Client: My target is a DUF465 domain-containing protein from Pseudomonadota: MFPEYRDLISRLKNDDPHFSRLYDKHNNLDQHIQDIEAVRATGTSLDIEKLKKEKLHLKDQIYAILKNGA

The starting antibody Fv is: VH: QVQLVQSGAEVKKPGASVKVSCKASGYTFTSYYMHWVRQAPGQGLEWVGWILPENGGAFYAQKFRGRVTMTRDTSISTAYMELSRLRSDDTAVYYCARASGDIYNYSGALAPWGRGTLVTVSS VL: QAVLTQPPSVSGAPGQRVTISCTGSSSFNFDGKFVHWYQQLPGTAPKLLIYEDDERPSGVPDRFSGSKSGTSASLAITGLQAEDEADYYCQSYDFSLREIVFGGGTQLTVL

This is the structural model for those sequences.
């Protein structure tokens, strides 16, 4: 995610607890969505779209921090 | 108030099957993953798998695939784990453990835990 | 598959500080993953002690704290008390296998 910001991400993960938590929440949610999709029990009523919207929201928050050159 | 009440201890012979139950109360049973974790005597914790009670979807650790089946009965808020073709090294305490957050706030943390069901496999 | 290594045992006197490490195998990295910690008193089920790296559930005293870096995680216990004598397990997640992984456990003795 955001390969052009790799060095900044590495620094912020160490230096900024708020950024680090957003990053970890995003990756945890991404993995959770993938796990649900991999299992796909028949007839699920789980609202995967709600999870995907939350993931996008976290990604936007991460980008806003990176874009401002933190 | 959240409680997980497990079925009693079992003694089985090699080759048999065992089905352990976990009755949940005090929360919306269908909204939280239920995990199963085992602990052999004097050993550490070993994850067996999870079930999502809402739809019955389950995922098992690679070590147990082909021998374990996880099911639930939502009318009585009860999860089940069945392990077949038992061996002596399946002797362990089997815990049910709820995901600490619901399916929209899942982090993989487990709380609360049942008190465990000892399954002893001996000839 | 991922292996989480903990020291088999640690010890401390009442009132002291101890730390318990949780180190991933060579290909394992804690970045982008949560670490959770459990306390297991003798003869009882595990109890969630720390979740999401450093969060305490309600009822867990603030003398328990967690931290994480890219290669290891740590549980710190300050003001050691006799009731802290227990086994402690870290937990994380192996993305490639889609499996929860526990550390091997650490036996804490309060001298």
């Amino acid at each position: 995610m955001f390969p052009e910001y790799r060095d900044l991400i590495s620094r912020l993960k160490n230096d900024d607890p708020h950024f680090s938590r957003l990053y970890d929440k995003h990756n945890n949610l991404d993995q959770h969505i993938q796990d649900i999709e991999a299992v796909r029990a028949t007839g699920t009523s789980l609202d995967i779209e709600k999870l995907k919207k939350e993931k996008l929201h976290l990604k936007d928050q991460i980008y806003a921090i990176l874009k401002n050159g933190a | 108030q959240v409680q997980l009440v497990q079925s009693g201890a079992e003694v089985k012979k090699p080759g048999a099957s065992v089905k352990v139950s976990c009755k949940a109360s005090g929360y919306t049973f269908t909204s939280y993953y239920m995990h199963w974790v085992r602990q052999a005597p004097g050993q550490g914790l070993e994850w067996v798998g999870w079930i999502l009670p809402e739809n019955g979807g389950a995922f098992y650790a690679q070590k147990f695939r082909g021998r374990v089946t996880m099911t639930r009965d939502t009318s009585i808020s009860t999860a089940y784990m069945e392990l077949s073709r038992l061996r002596s090294d399946d002797t362990a305490v089997y815990y049910c453990a709820r995901a600490s957050g619901d399916i929209y706030n899942y982090s993989g943390a487990l709380a609360p835990w049942g008190r465990g069901t000892l399954v002893t496999v001996s000839s | 598959q991922a292996v989480l290594t903990q020291p088999p045992s640690v010890s401390g006197a009442p009132g002291q500080r101890v730390t318990i490490s949780c180190t991933g195998s060579s290909s394992f990295n804690f970045d982008g993953k949560f670490v959770h910690w459990y306390q297991q008193l003798p003869g009882t089920a595990p109890k969630l002690l720390i979740y999401e790296d450093d969060e305490r559930p309600s009822g867990v005293p603030d003398r328990f704290s967690g931290s994480k870096s890219g290669t290891s995680a740590s549980l710190a216990i300050t003001g050691l008390q006799a009731e802290d004598e227990a086994d402690y397990y870290c937990q994380s997640y192996d993305f490639s296998l889609r499996e929860i992984v526990f550390g091997g456990g650490t036996q804490l003795t309060v001298l």

Where do they meet?

Consultant: Along the target's helices, including Arg21, Asp24, Asn28, His32 and Asp35, and the loop around Leu46. Antibody residues are marked HC (heavy chain) or LC (light chain) and numbered sequentially along each; unmarked residues are the target's. All structures and outcomes come from comparing computed complexes, not from measurement.

Client: Would the LC Tyr93→Phe mutant be expected to bind less well than the start?

Consultant: Yes, less well, so the start remains our baseline, the best design so far. The ring still rests on Gln31, but without its hydroxyl it cannot hydrogen-bond to Asp35, which probably explains the loss.

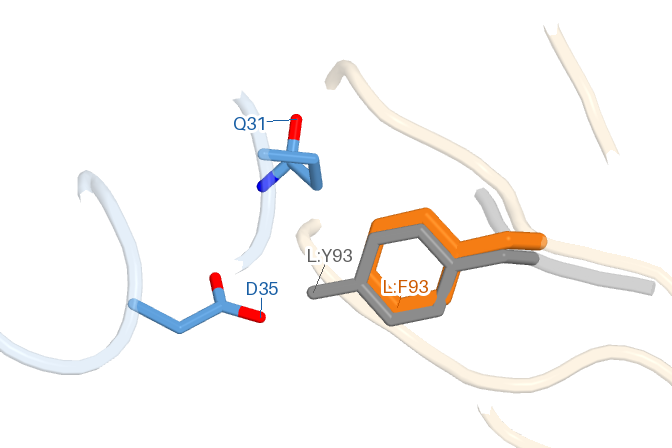
LC Tyr93→Phe beside Gln31 and Asp35, with the old side chain gray, the new orange and target residues blue. In every panel, a dashed line is a polar contact in that particular model; the description keeps to bonds found in a majority of the models.

Client: Does LC Ile100→Ala reduce predicted affinity?

Consultant: No, it raises it, and this mutant becomes the baseline. Neither side chain touches the target consistently, so the contacts don't explain the gain.

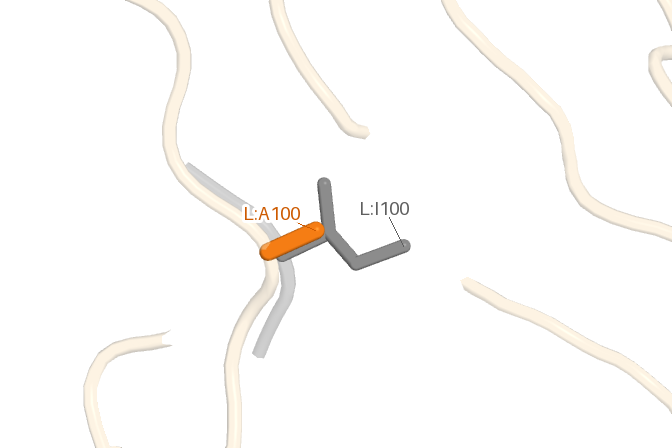
LC Ile100→Ala, with no target residue near enough to draw.

Client: What's the verdict on HC Ile103→Tyr, LC Gly32→Ser and LC Lys33→Glu?

Consultant: Unfavorable: much weaker predicted binding. The originals respectively contact Leu46, hydrogen-bond through the backbone to Asp24, and graze Asp24. The mutant cannot be placed reliably, leaving the cause unclear.

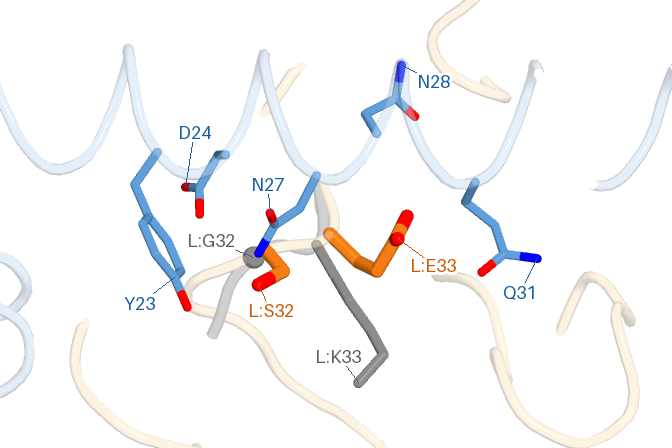
LC Gly32→Ser and LC Lys33→Glu overlaid on the earlier pose, near Tyr23, Asp24 and Asn27.

Client: Would HC Tyr104→Ala, LC Gly32→Tyr and LC Phe95→Glu weaken modelled binding?

Consultant: Yes, greatly. HC Tyr104 lies against Leu46, Asp47, Lys50 and Leu51, whereas alanine just reaches Leu51. LC Tyr32 trades the Asp24 bond for contact with Tyr23, and LC Glu95 loses most of the packing on Gln31. Removing two rings plausibly hurts, though no mutation is isolated.

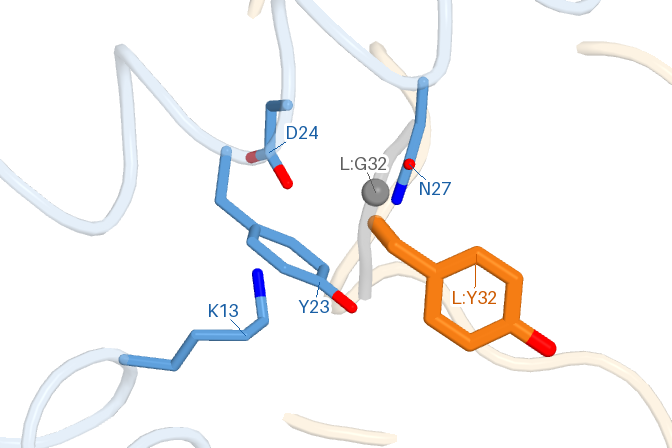
LC Gly32→Tyr near Lys13, Tyr23, Asp24 and Asn27.

Client: Does HC Tyr104→Phe with LC Gly32→Asp reduce computed affinity?

Consultant: Yes, sharply. HC Phe104 loses the Leu46 contact and the hydrogen bond to Asp47's backbone. LC Asp32 bonds through its backbone to Asn27 instead of Asp24. Either the missing hydroxyl or a new acid near Asp24 could be responsible.

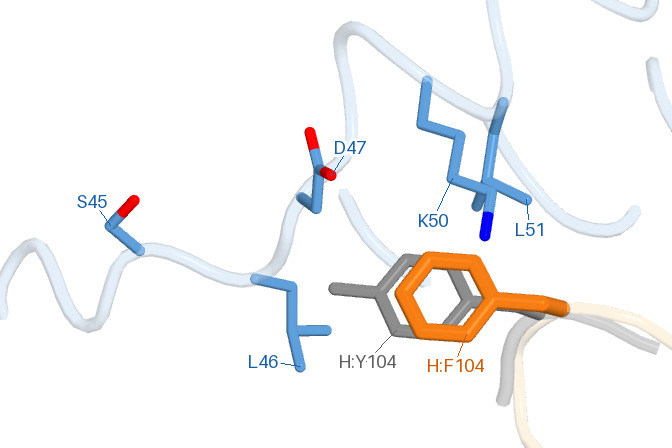
HC Tyr104→Phe beside Leu46, Asp47, Lys50 and Leu51.

Client: What's the verdict on LC Phe34→Asn?

Consultant: Unfavorable: far weaker predicted binding. The ring spans Asp24, Lys25 and Asn28, while asparagine only hydrogen-bonds to Asn28. HC Tyr106 also loses its backbone bond to Asn28. A small polar group apparently cannot replace broad packing.

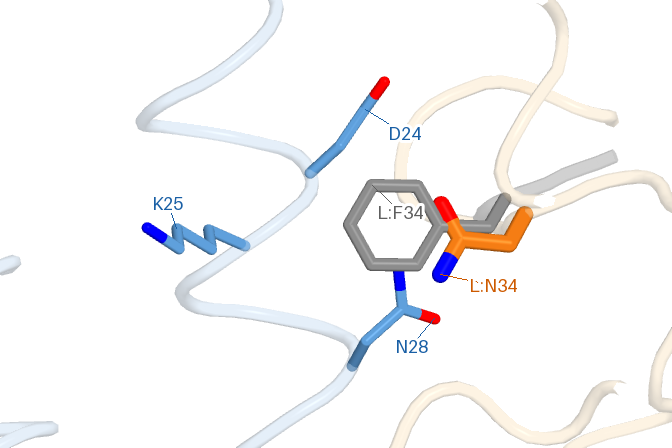
LC Phe34→Asn beside Asp24, Lys25 and Asn28.

Client: Would LC Phe34→Gly be predicted to bind less well than the baseline?

Consultant: Yes, far less well. No dependable pose emerges, but glycine has no side chain to cover that stretch of helix, a likely reason.

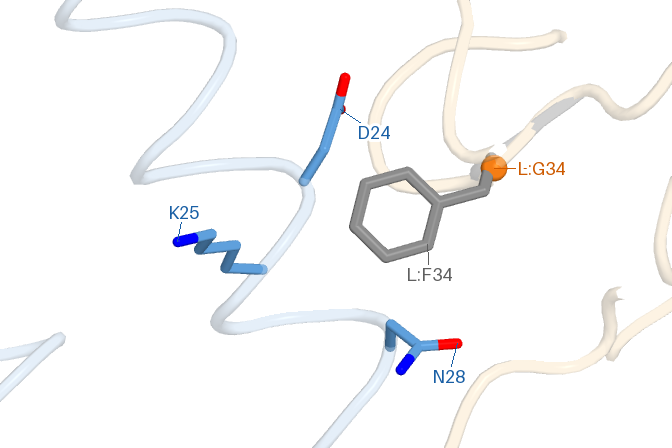
LC Phe34→Gly overlaid on the earlier pose, with Asp24, Lys25 and Asn28.

Client: Does HC Ile103→Arg reduce expected affinity?

Consultant: Yes, it does. Both side chains lean on Leu46, so the contacts reveal little. Perhaps a charged group suits that hydrophobic neighbor less well.

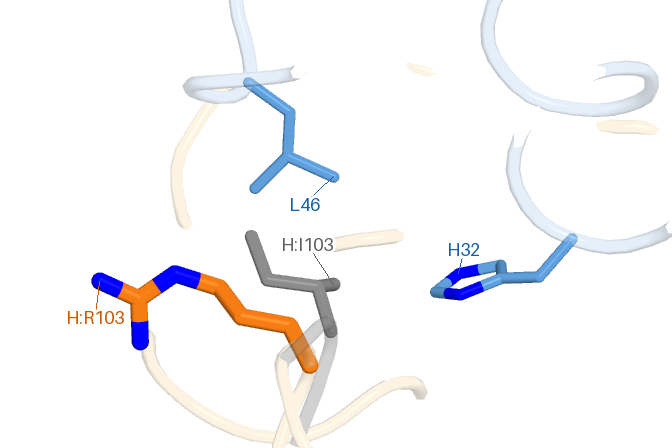
HC Ile103→Arg near His32 and Leu46.

Client: What's the verdict on HC Ala58→Gly, HC Tyr106→Phe and LC Arg98→Ser?

Consultant: Unfavorable: much weaker modelled binding. HC position 58 skims Val39 either way. HC Phe106 stays against His32 but loses the backbone bond to Asn28. LC Ser98 hydrogen-bonds to Gln31 and Asp35, giving up arginine's Asp35 salt bridge and its bond to Gln34's backbone. These losses can't be weighed separately.

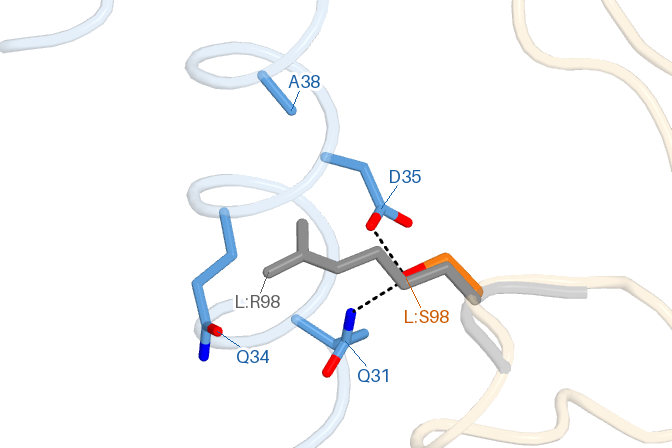
LC Arg98→Ser near Gln31, Gln34 and Asp35.

Client: Would LC Asp53→Asn with LC Tyr93→Lys be expected to bind less well?

Consultant: No, better, and both join the baseline. LC Asn53 replaces a like-charge encounter with Asp24 by a hydrogen bond. LC Lys93 still lies along Gln31 and turns the Asp35 hydrogen bond into a salt bridge. Both seem suited to these acids, though their shares are unknown.

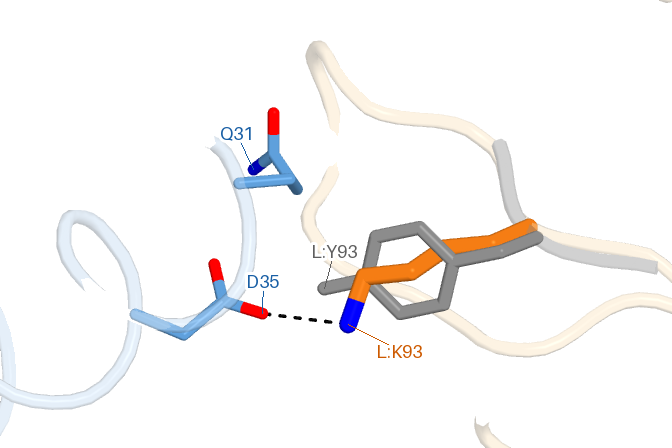
LC Tyr93→Lys beside Gln31 and Asp35.

Client: Do HC Asn55→Phe, HC Tyr106→Ile and LC Asn53→Val reduce predicted affinity?

Consultant: Yes, greatly. HC Phe55 keeps Thr44 but exchanges Ala41 for Val39 and Arg40, while HC Ile106 retains the Asn28 and His32 contacts. LC Val53 loses the hydrogen bond to Asp24, making it one plausible contributor.

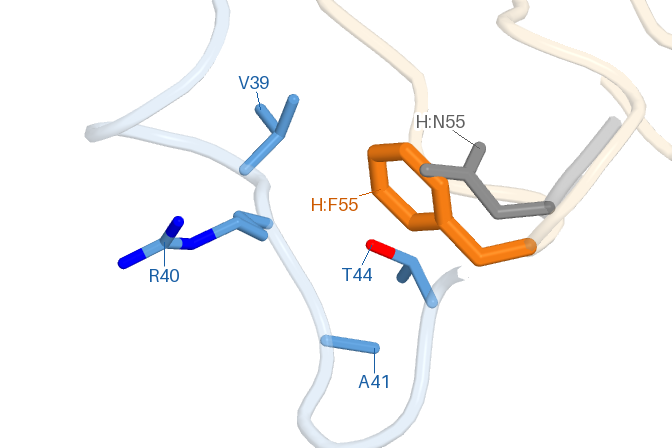
HC Asn55→Phe near Val39, Arg40, Ala41 and Thr44.

Client: What's the verdict on HC Ile103→Leu, HC Tyr104→Asp and LC Asp54→Glu?

Consultant: Unfavorable: far weaker computed binding. HC Leu103 keeps Leu46 and adds a backbone bond to His32, and LC position 54 still only brushes Arg21. HC Asp104 forms a salt bridge with Lys50, probably poor compensation for tyrosine's packing and Asp47 bond.

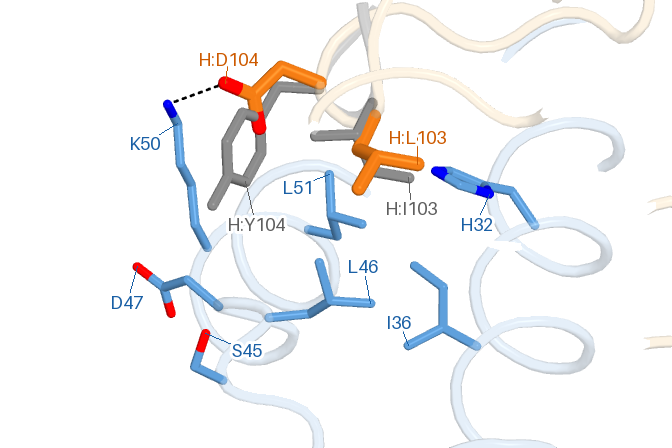
HC Tyr104→Asp and HC Ile103→Leu near His32, Leu46, Asp47 and Lys50.

Client: Would HC Asn55→Ser, HC Asn105→His and LC Asn53→Asp weaken predicted binding?

Consultant: Yes, they would. HC Ser55 loses Ala41 and hardly reaches Thr44, while HC position 105 makes no consistent contact either way. LC Asp53 puts negative charge back beside Asp24, so repulsion may contribute.

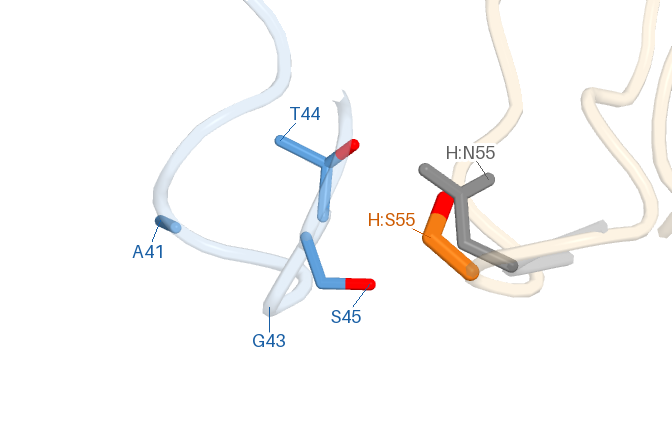
HC Asn55→Ser near Ala41, Thr44 and Ser45.

Client: Does LC Phe34→Arg reduce modelled affinity?

Consultant: Yes, severely. Arginine keeps only the Asn28 packing and forms no salt bridge with Asp24. HC Tyr106's bond to Asn28 also disappears. Together with the asparagine and glycine mutants, this suggests the flat ring matters.

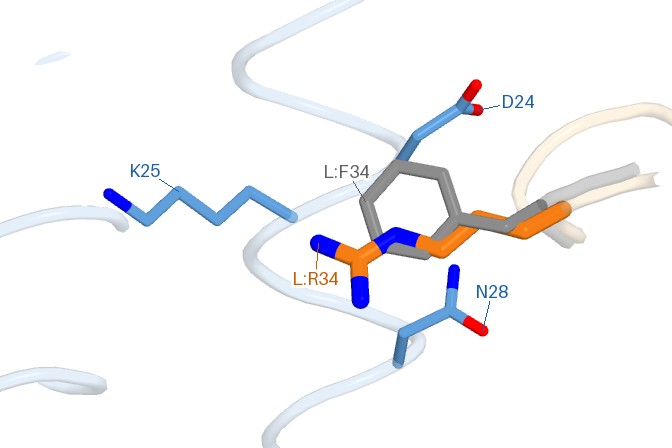
LC Phe34→Arg beside Asp24, Lys25 and Asn28.

Client: What's the verdict on HC Leu52→Ile, LC Phe30→Ile and LC Arg98→Lys?

Consultant: Favorable: stronger predicted binding, so all three enter the baseline. HC Ile52 newly grazes Ile36, Val39 and Leu46, while LC position 30 still has no lasting contact. LC Lys98 hydrogen-bonds to Gln34, surrendering arginine's packing and Asp35 salt bridge. Elsewhere, HC Trp50 settles against Asp35, and the backbones of LC Gly32 and LC Lys33 now bond to Asn27 and Asp24 respectively. That rearrangement may help, but no single mutation can be credited.

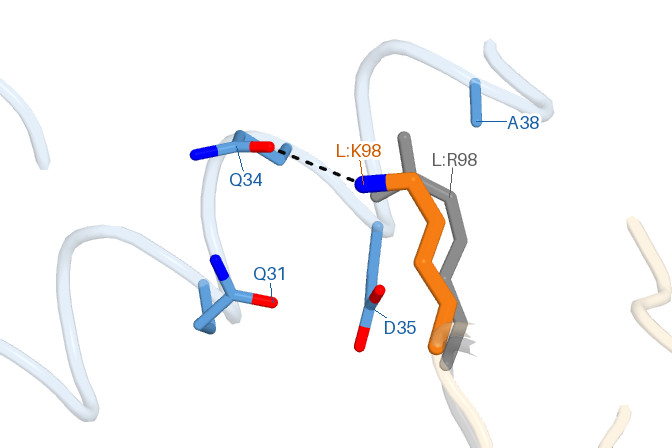
LC Arg98→Lys near Gln34, Asp35 and Ala38.

Client: Would HC Tyr33→Arg, HC Tyr106→Thr and LC Phe34→Tyr weaken expected binding?

Consultant: Yes, by a lot. HC Arg33 loses tyrosine's hydrogen bond and close fit with His32. HC Thr106 touches Leu29 and His32 but drops the Asn28 bond, and LC Tyr34 keeps Asp24 and Asn28 but loses Lys25. The damage may be shared.

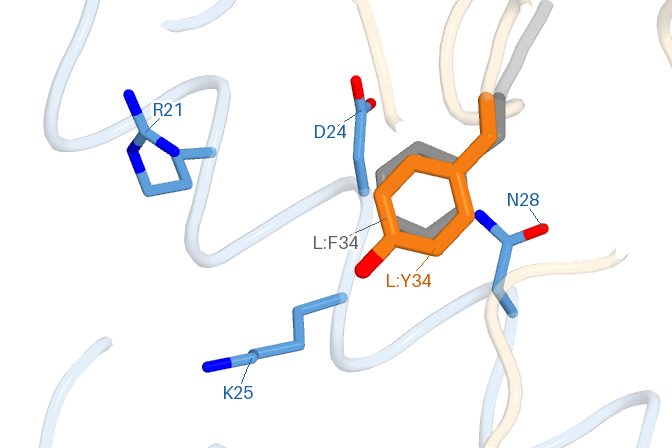
LC Phe34→Tyr near Arg21, Asp24, Lys25 and Asn28.

Client: Does HC Trp50→Glu with LC Glu52→Trp reduce predicted affinity?

Consultant: Yes, steeply. HC Glu50 replaces packing on Asp35 and Val39 with a negative charge near Asp35. LC Trp52 merely skims Arg21 and Lys25, losing the salt bridge and backbone bond to Arg21. Both seem to spoil the charge matching.

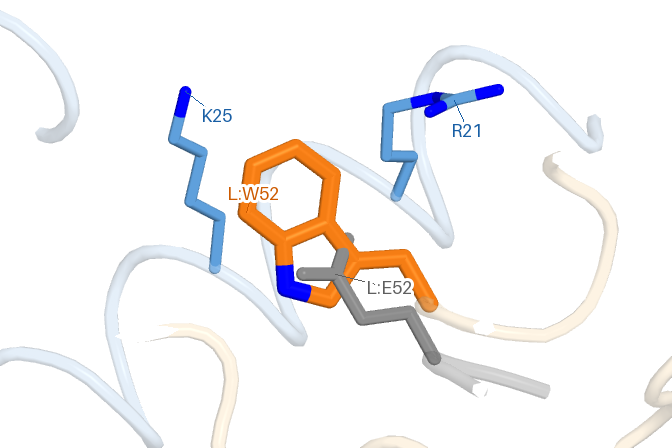
LC Glu52→Trp beside Arg21 and Lys25.

Client: Which design is best overall?

Consultant: The one combining HC Leu52→Ile with LC Phe30→Ile, LC Asp53→Asn, LC Tyr93→Lys, LC Arg98→Lys and LC Ile100→Ala. It is predicted to bind far better than the start, with a confidently modelled interface.

Its sequence is: VH: QVQLVQSGAEVKKPGASVKVSCKASGYTFTSYYMHWVRQAPGQGLEWVGWIIPENGGAFYAQKFRGRVTMTRDTSISTAYMELSRLRSDDTAVYYCARASGDIYNYSGALAPWGRGTLVTVSS VL: QAVLTQPPSVSGAPGQRVTISCTGSSSFNIDGKFVHWYQQLPGTAPKLLIYENDERPSGVPDRFSGSKSGTSASLAITGLQAEDEADYYCQSKDFSLKEAVFGGGTQLTVL

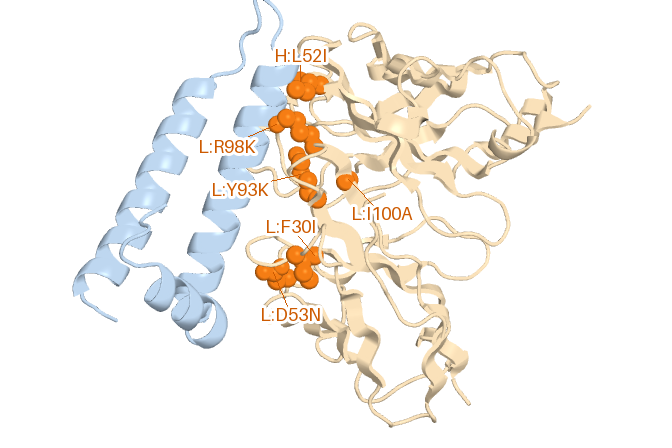
The final complex, target pale blue and antibody pale orange, with side chains that differ from the start as orange spheres.

Client: So what does this target want from a binder?

Consultant: The predictions favor aromatic packing alongside matched charges. The clearest case is phenylalanine at LC 34, across Asp24, Lys25 and Asn28. Isoleucine is preferred to arginine at HC 103, beside Leu46. Combined mutants suggest keeping HC Tyr104 against Asp47, Lys50 and Leu51, HC Tyr33 and HC Tyr106 at His32, HC Trp50 over Asp35 and Val39, and glycine at LC 32.

Among polar contacts, they favor an acid at LC 52 for Arg21, a neutral hydrogen-bond donor at LC 53 for Asp24, and a partner for Asp35 at LC 93, lysine in the best design. They argue against placing acids beside Asp24 or Asp35, leaving LC 93 unable to bond to Asp35, and trading interface rings for small or charged side chains.